Engineer: Which surface does this 63-residue minibinder cover on its target, a DUF4241 domain-containing protein from Massilimicrobiota?

Target: MNNIEKITKRDNVEYIGDIELDKECTVSDPCYNMETWCMCKLKDMLPGNYHCFIKKNNDGLVSTLYIYHEKYIREPKTMIDFVSVDSGQAGFYDSDYFIKTRGKDDEEWKWYKEICSLTYHSDSSELTGGTKDKKCCVSSSGDGDGSYPLFIHKNTKGQIVSACIQYL

Starting binder: PEGMTREEMEARLRALLVEAWRNPEETTPEDLREIRELVRAIGDKPPARAAGVVERRVARAQQ

This is the structural model for those sequences.
Amino acid sequence: MNNIEKITKRDNVEYIGDIELDKECTVSDPCYNMETWCMCKLKDMLPGNYHCFIKKNNDGLVSTLYIYHEKYIREPKTMIDFVSVDSGQAGFYDSDYFIKTRGKDDEEWKWYKEICSLTYHSDSSELTGGTKDKKCCVSSSGDGDGSYPLFIHKNTKGQIVSACIQYL
Amino acid sequence: PEGMTREEMEARLRALLVEAWRNPEETTPEDLREIRELVRAIGDKPPARAAGVVERRVARAQQ
Repeated sequence: MNNIEKITKRDNVEYIGDIELDKECTVSDPCYNMETWCMCKLKDMLPGNYHCFIKKNNDGLVSTLYIYHEKYIREPKTMIDFVSVDSGQAGFYDSDYFIKTRGKDDEEWKWYKEICSLTYHSDSSELTGGTKDKKCCVSSSGDGDGSYPLFIHKNTKGQIVSACIQYL
Repeated sequence: PEGMTREEMEARLRALLVEAWRNPEETTPEDLREIRELVRAIGDKPPARAAGVVERRVARAQQ
């Protein structure tokens, strides 16, 4: 059983795609474009491919957004920070990617609107999550706007190999 | 926060909030007083919102 199957079986979560991360990952609501209290940076990521998942509660709200390095399954349980949400969504981004998309002039909010289509499927009225460009993983944030805990797990070398935002 | 920069106040508040979130049963009235003082000094909504989450968690854990 591969690691995607192990995680989906164990945690009752939906696989939403993969992202490629280098050593630094930005964790933020996509509506922010400046370094502020609202944006977290995970600086000791194990570089590589990460499997991304959402968990939904019984009301169809996203309760958790997870990322796991493809070689690891250990659930992130060490709380290290808060993620602020003001557009009802949040995500994990390769930091260089985030600078080049949200951090520069996002003309007419084009990138941001594409993110919104990943977290809310208007044809089904579904609050969900998705990946974009293999560099971006986002989800709806449970009840929406708020401040939510960020958890990580580090391998024995001190590198971050999994993380999650817990909305509910 | 006498003599602290905005950046120093945010870092201190973040550390206090993370510690209180992790150990709500052991969070003291002095910790909560410092949290509230820093929130007031910073004056922005996102730090205040995070502090509200932590204060509710502390109250629940100590009930």

Analyst: It covers a patch of strands and neighbouring loops. Binder helices 1 and 3 lie against the target's hydrophobic W37, M79, F82, P149 and F151, and form salt bridges with its D81 and D86. All structures and outcomes here come from computation, not experiment. Each mutant is made from and compared with the reference, the best design so far.

Engineer: Does the L17V mutant hold the target more tightly?

Analyst: Seemingly not; its predicted grip loosens. In helix 1, binder L17 touches target W37 and F82. Valine keeps only F82, probably because it is too short to span both.

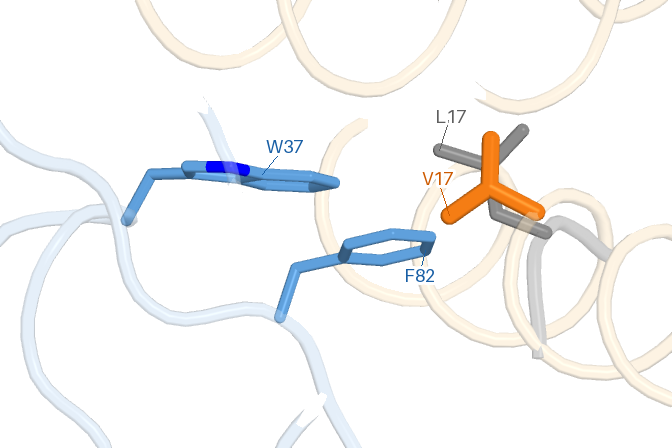
L17V near target W37 and F82, with the old side chain gray, the new one orange and target residues blue. Here and below, any dashes link polar atoms that lie close in one sampled model; the discussion ignores those that don't recur across predictions.

Engineer: Should G52E go into affinity maturation?

Analyst: Yes; it is predicted to boost binding, and this mutant becomes the reference. Neither residue at this helix 3 position steadily touches the target, so the contacts do not explain the gain.

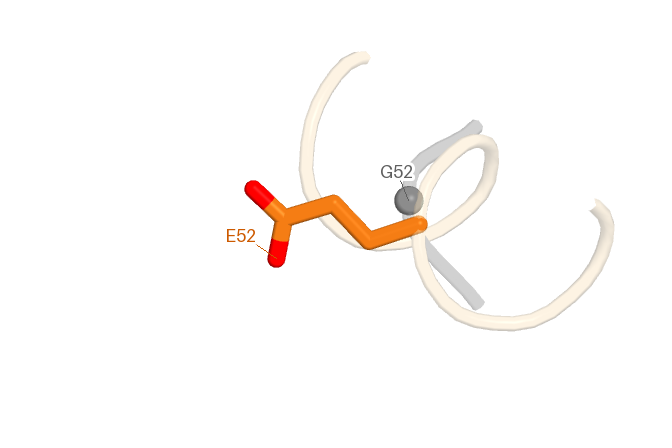
G52E, with no target residue close enough to be drawn.

Engineer: Would W21Y hurt the binder's grip?

Analyst: No, binding is expected to hold steady, and the reference stays. Like tryptophan, tyrosine reaches from helix 1 to target M79, F82, P149 and F151, suggesting that either aromatic suits this hydrophobic patch.

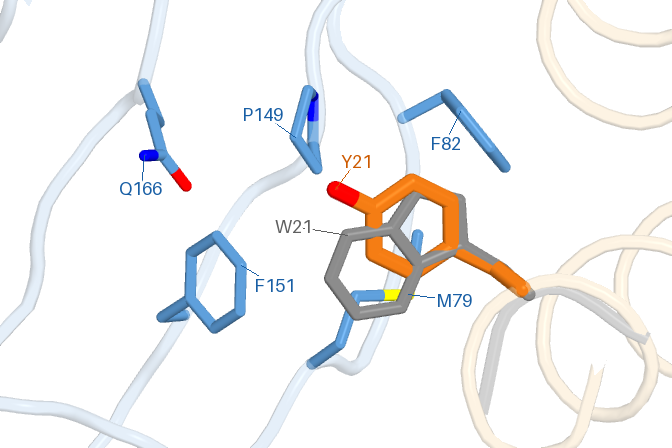
W21Y near target M79, F82, P149 and F151.

Engineer: Good or bad for binding: R14K, V18L and R22E together?

Analyst: Very bad, the predictions say. In helix 1, K14 keeps the salt bridge to target D81 but loses arginine's hydrogen bond to the W37 backbone. Binder L18 still meets target M79 and I80, while binder E22 loses the hydrogen bond to the M79 backbone. Those missing bonds may matter, though no replacement is isolated.

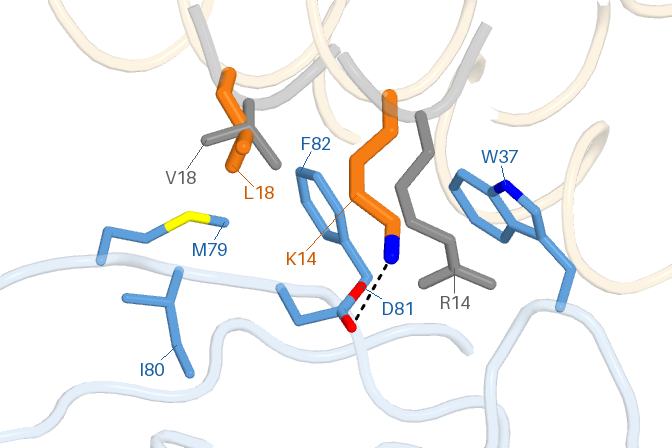
R14K and V18L near target W37, M79, I80 and D81.

Engineer: Do R14S, L17Y and P46Y make the binder stick better?

Analyst: No, predicted binding is far worse. The replacements alter residues touching target W37, C38, D81 and F82, but the mutant cannot be placed reliably, so its new contacts are unknown.

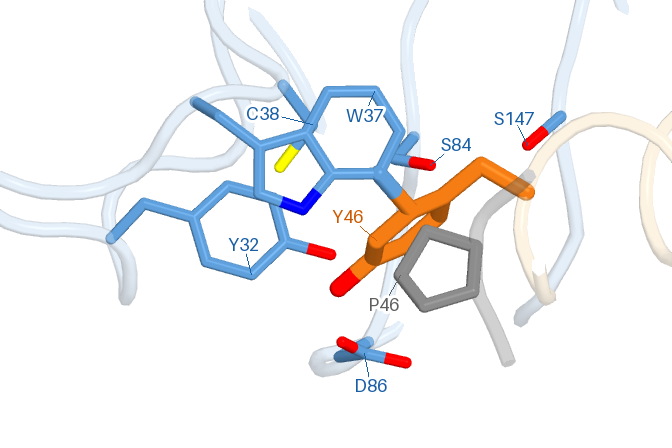
P46Y near target W37, C38, S84 and D86.

Engineer: Does the mutant with E10P, L17V and P47L hold on more tightly?

Analyst: Seemingly not; its modelled grip loosens greatly. Binder L47 still touches target W37, but binder positions 10, 13, 14 and 17 stop resting against it. Uncovering that large ring is a plausible cost, and proline may also disturb helix 1.

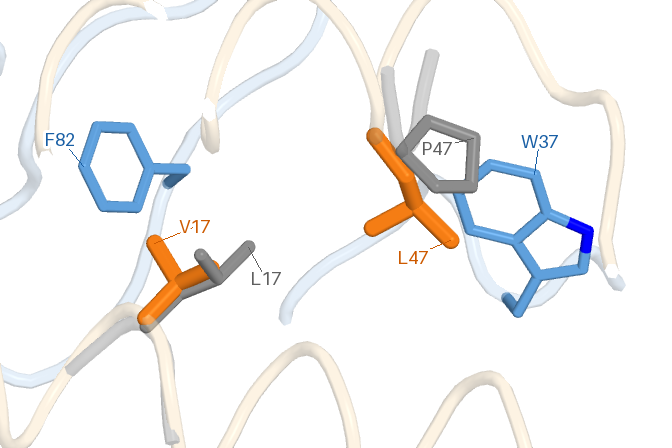
L17V and P47L near target W37 and F82.

Engineer: Should W21Y, P46H and R60E go forward together?

Analyst: Yes; they improve predicted binding, and all three join the reference. In helix 3, P46 touches only target C38, whereas H46 also reaches S84 and hydrogen-bonds with D86 and, through a backbone contact, S147. Binder K45 takes over from R49 in the salt bridge to target D86. Binder Y21 loses target F82, and position 60 has no steady contact either way. Since W21Y alone is neutral, histidine's fit among polar residues is a reasonable but unproven explanation.

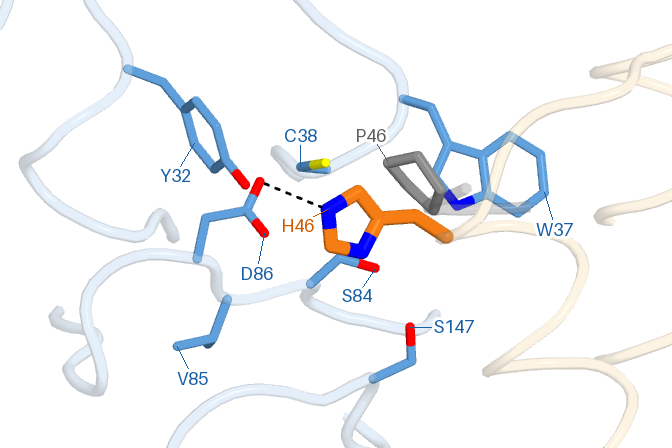
P46H near target C38, S84, D86 and S147.

Engineer: Would E19D, D31R and R49W hurt the grip?

Analyst: No, they are predicted to improve it, and this mutant is the new reference. Binder R49 touches only target G146, while tryptophan also covers D145, perhaps because its flat ring offers more surface. Binder Y21 regains target F82, and binder H46 and A50 meet target W37 as L13 leaves it. Positions 19 and 31 make no steady contact, but may still contribute.

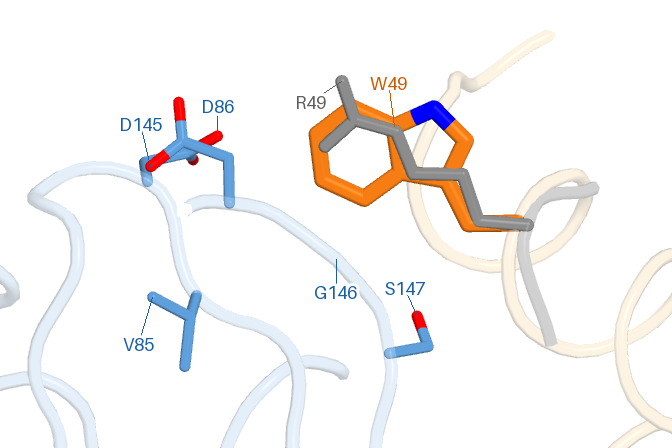
R49W near target D145, G146 and S147.

Engineer: Good or bad: R14V, L17Y and K45A?

Analyst: Bad, by a wide predicted margin. Valine and alanine cannot form the reference's salt bridges to target D81 and D86, and tyrosine might crowd target W37 and F82. With no dependable bound structure, that explanation remains an inference.

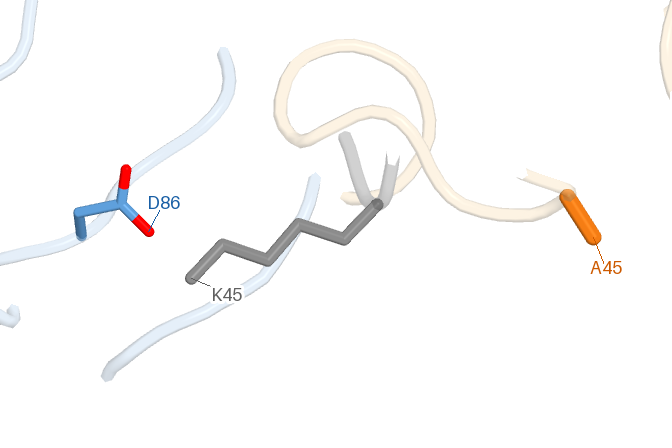
K45A laid onto the reference pose, near target D86.

Engineer: Do P47L, W49S and V54L tighten the hold?

Analyst: Seemingly not; the computed grip is much looser. Binder L47 keeps target W37, but S49 only grazes target G146 and S147, and L54 loses valine's contact with target F82. Helix 3 probably fits less closely, though the blame cannot be divided.

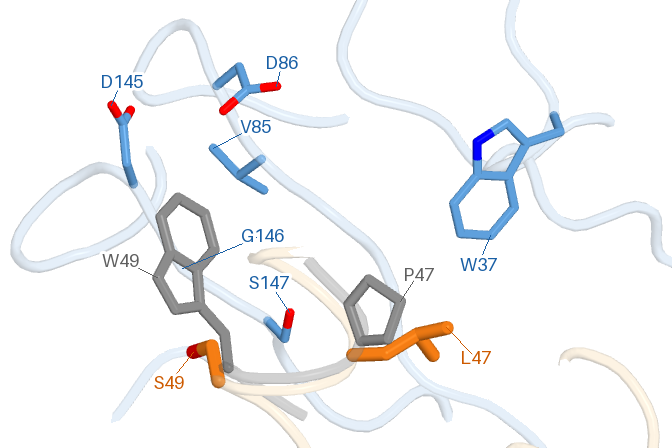
W49S and P47L near target W37, D145, G146 and S147.

Engineer: Should Y21V, R22F and P47W go into affinity maturation?

Analyst: No; they are expected to undermine binding severely. The original residues cover target M79, F82, P149, F151 and W37. No trustworthy placement emerges to show what their replacements do.

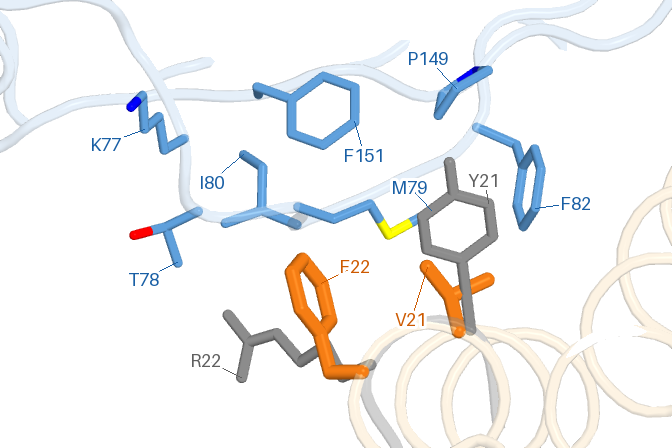
Y21V and R22F laid onto the reference pose, near target M79, F82, P149 and F151.

Engineer: Would Y21L hurt the grip?

Analyst: Yes, it greatly weakens predicted binding. Leucine keeps target M79 and F82 but loses P149 and F151. Tryptophan and tyrosine both reach that pair, so this position appears to need an aromatic ring's reach as well as hydrophobicity.

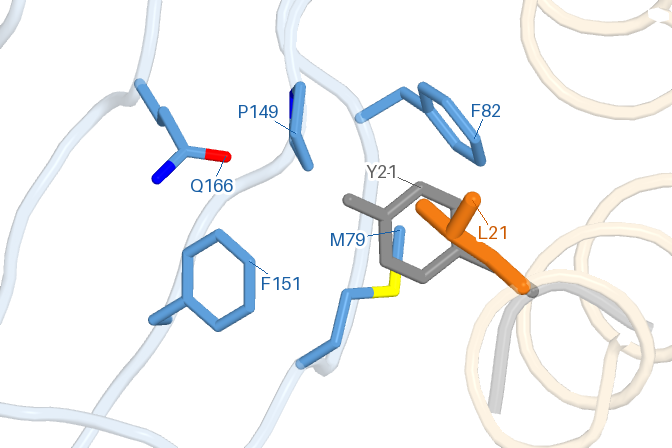
Y21L near target M79, F82, P149 and F151.

Engineer: Good or bad for binding: L17V, K45F and P47K?

Analyst: Very bad, as modelled. Binder V17 again loses target W37, although K47 still touches it. Binder F45 lies against target D86 but has no charge to preserve the salt bridge. L17V is already unfavorable alone in the starting design, and the other two may add to the cost.

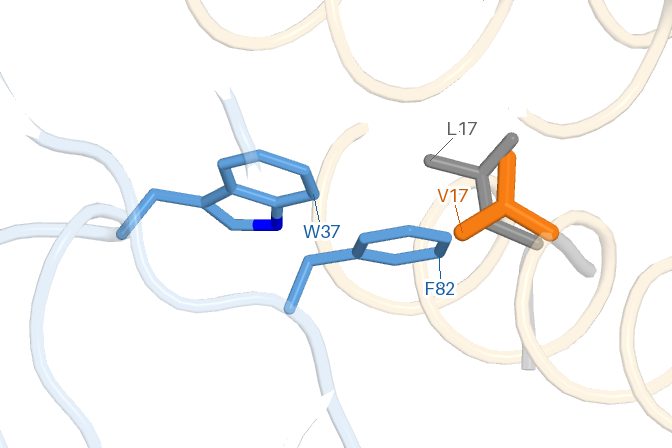
L17V near target W37 and F82.

Engineer: Does R14Y make the binder stick better?

Analyst: No, predicted binding becomes far worse, and the bound arrangement is uncertain. Arginine lies against target W37, hydrogen-bonds to its backbone and pairs with target D81. An uncharged, rigid ring probably cannot do all three jobs.

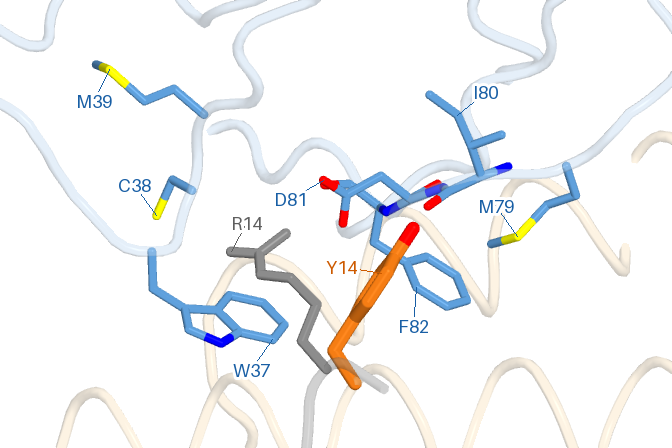
R14Y laid onto the reference pose, near target W37 and D81.

Engineer: Does the mutant with R14G, Y21L and K45F hold on more tightly?

Analyst: Seemingly not; its predicted grip loosens sharply, with no reliable placement. It gives up both charges that pair with target D81 and D86, plus the ring reaching target P149 and F151. Y21L alone already causes a large drop.

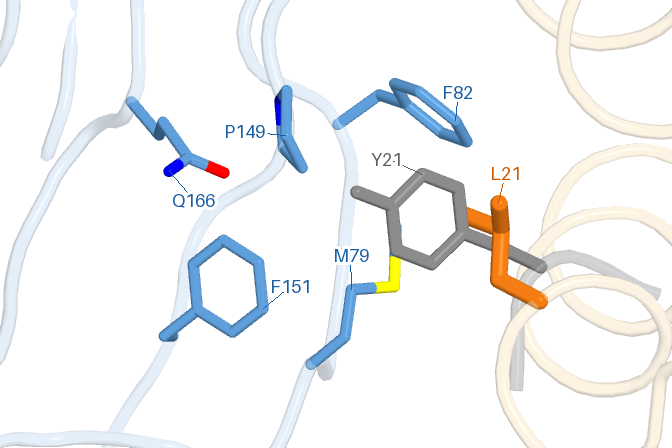
Y21L laid onto the reference pose, near target M79, F82, P149 and F151.

Engineer: Should R22F go forward?

Analyst: No; it badly undermines computed binding. From helix 1, R22 rests on target M79 and hydrogen-bonds to its backbone, while phenylalanine merely brushes target K77. That strand seems to favor a long hydrogen-bond donor, which also fits the lost contact with glutamate here.

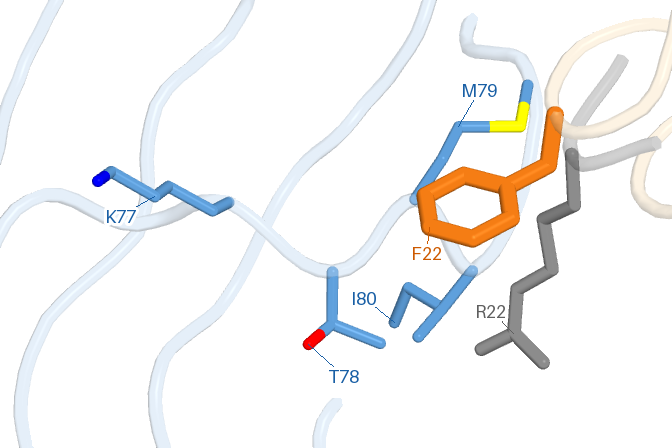
R22F near target K77, T78, M79 and I80.

Engineer: Would R14V, K45N and H46Y hurt the grip?

Analyst: Yes, they are predicted to weaken it greatly. They replace the partners of target D81 and D86, including the histidine that also touches target W37, C38 and S84. Lost polar contacts are a plausible cause, but the mutant's position is too uncertain to tell.

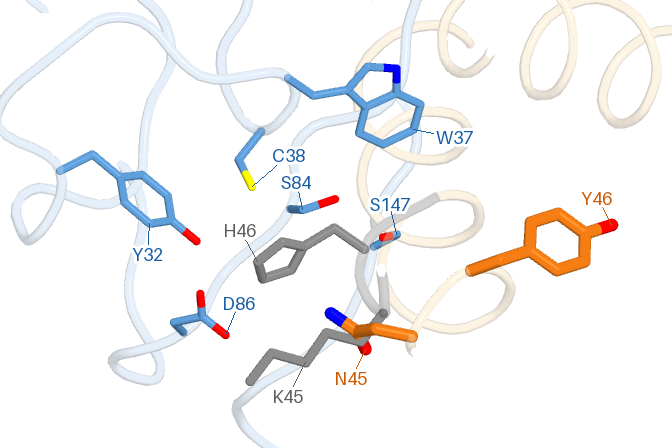
H46Y and K45N laid onto the reference pose, near target W37, C38, S84 and D86.

Engineer: Which design comes out best overall?

Analyst: The one carrying G52E, W21Y, P46H, R60E, E19D, D31R and R49W. Its predicted binding is far better than the starting design's, and its interface is modelled with confidence.

Final binder: PEGMTREEMEARLRALLVDAYRNPEETTPERLREIRELVRAIGDKHPAWAAEVVERRVAEAQQ

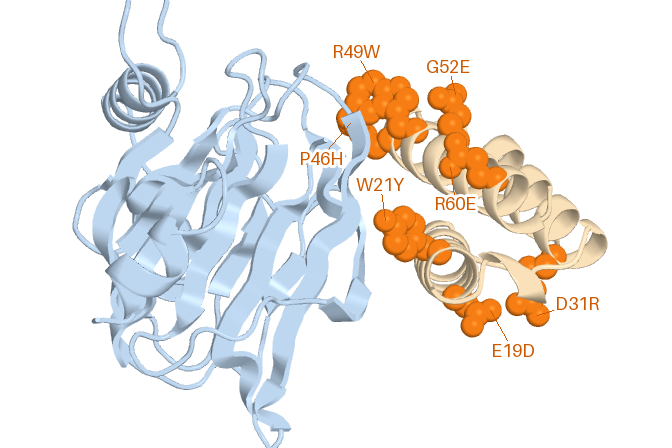
The final complex, with the target pale blue, the binder pale orange and side chains that differ from the start as orange spheres.

Engineer: What does this target want from a binder?

Analyst: On helix 1, the predictions favor arginine at 14 for target W37 and D81, leucine at 17 spanning target W37 and F82, tyrosine or tryptophan at 21 reaching target P149 and F151, and arginine at 22 for the target's M79 backbone. Single replacements support each choice.

On helix 3, they favor lysine at 45 and histidine at 46 around target D86, tryptophan at 49 over target D145 and G146, and small hydrophobic residues at 50, 53 and 54 against target F82. These preferences are less certain, since they rest on combined replacements or contacts alone.

The predictions argue against shortening the side chains at 17 and 21, trading the arginines at 14 and 22 for aromatics, and combining replacements that uncover target W37 or remove the salt bridges to its aspartates.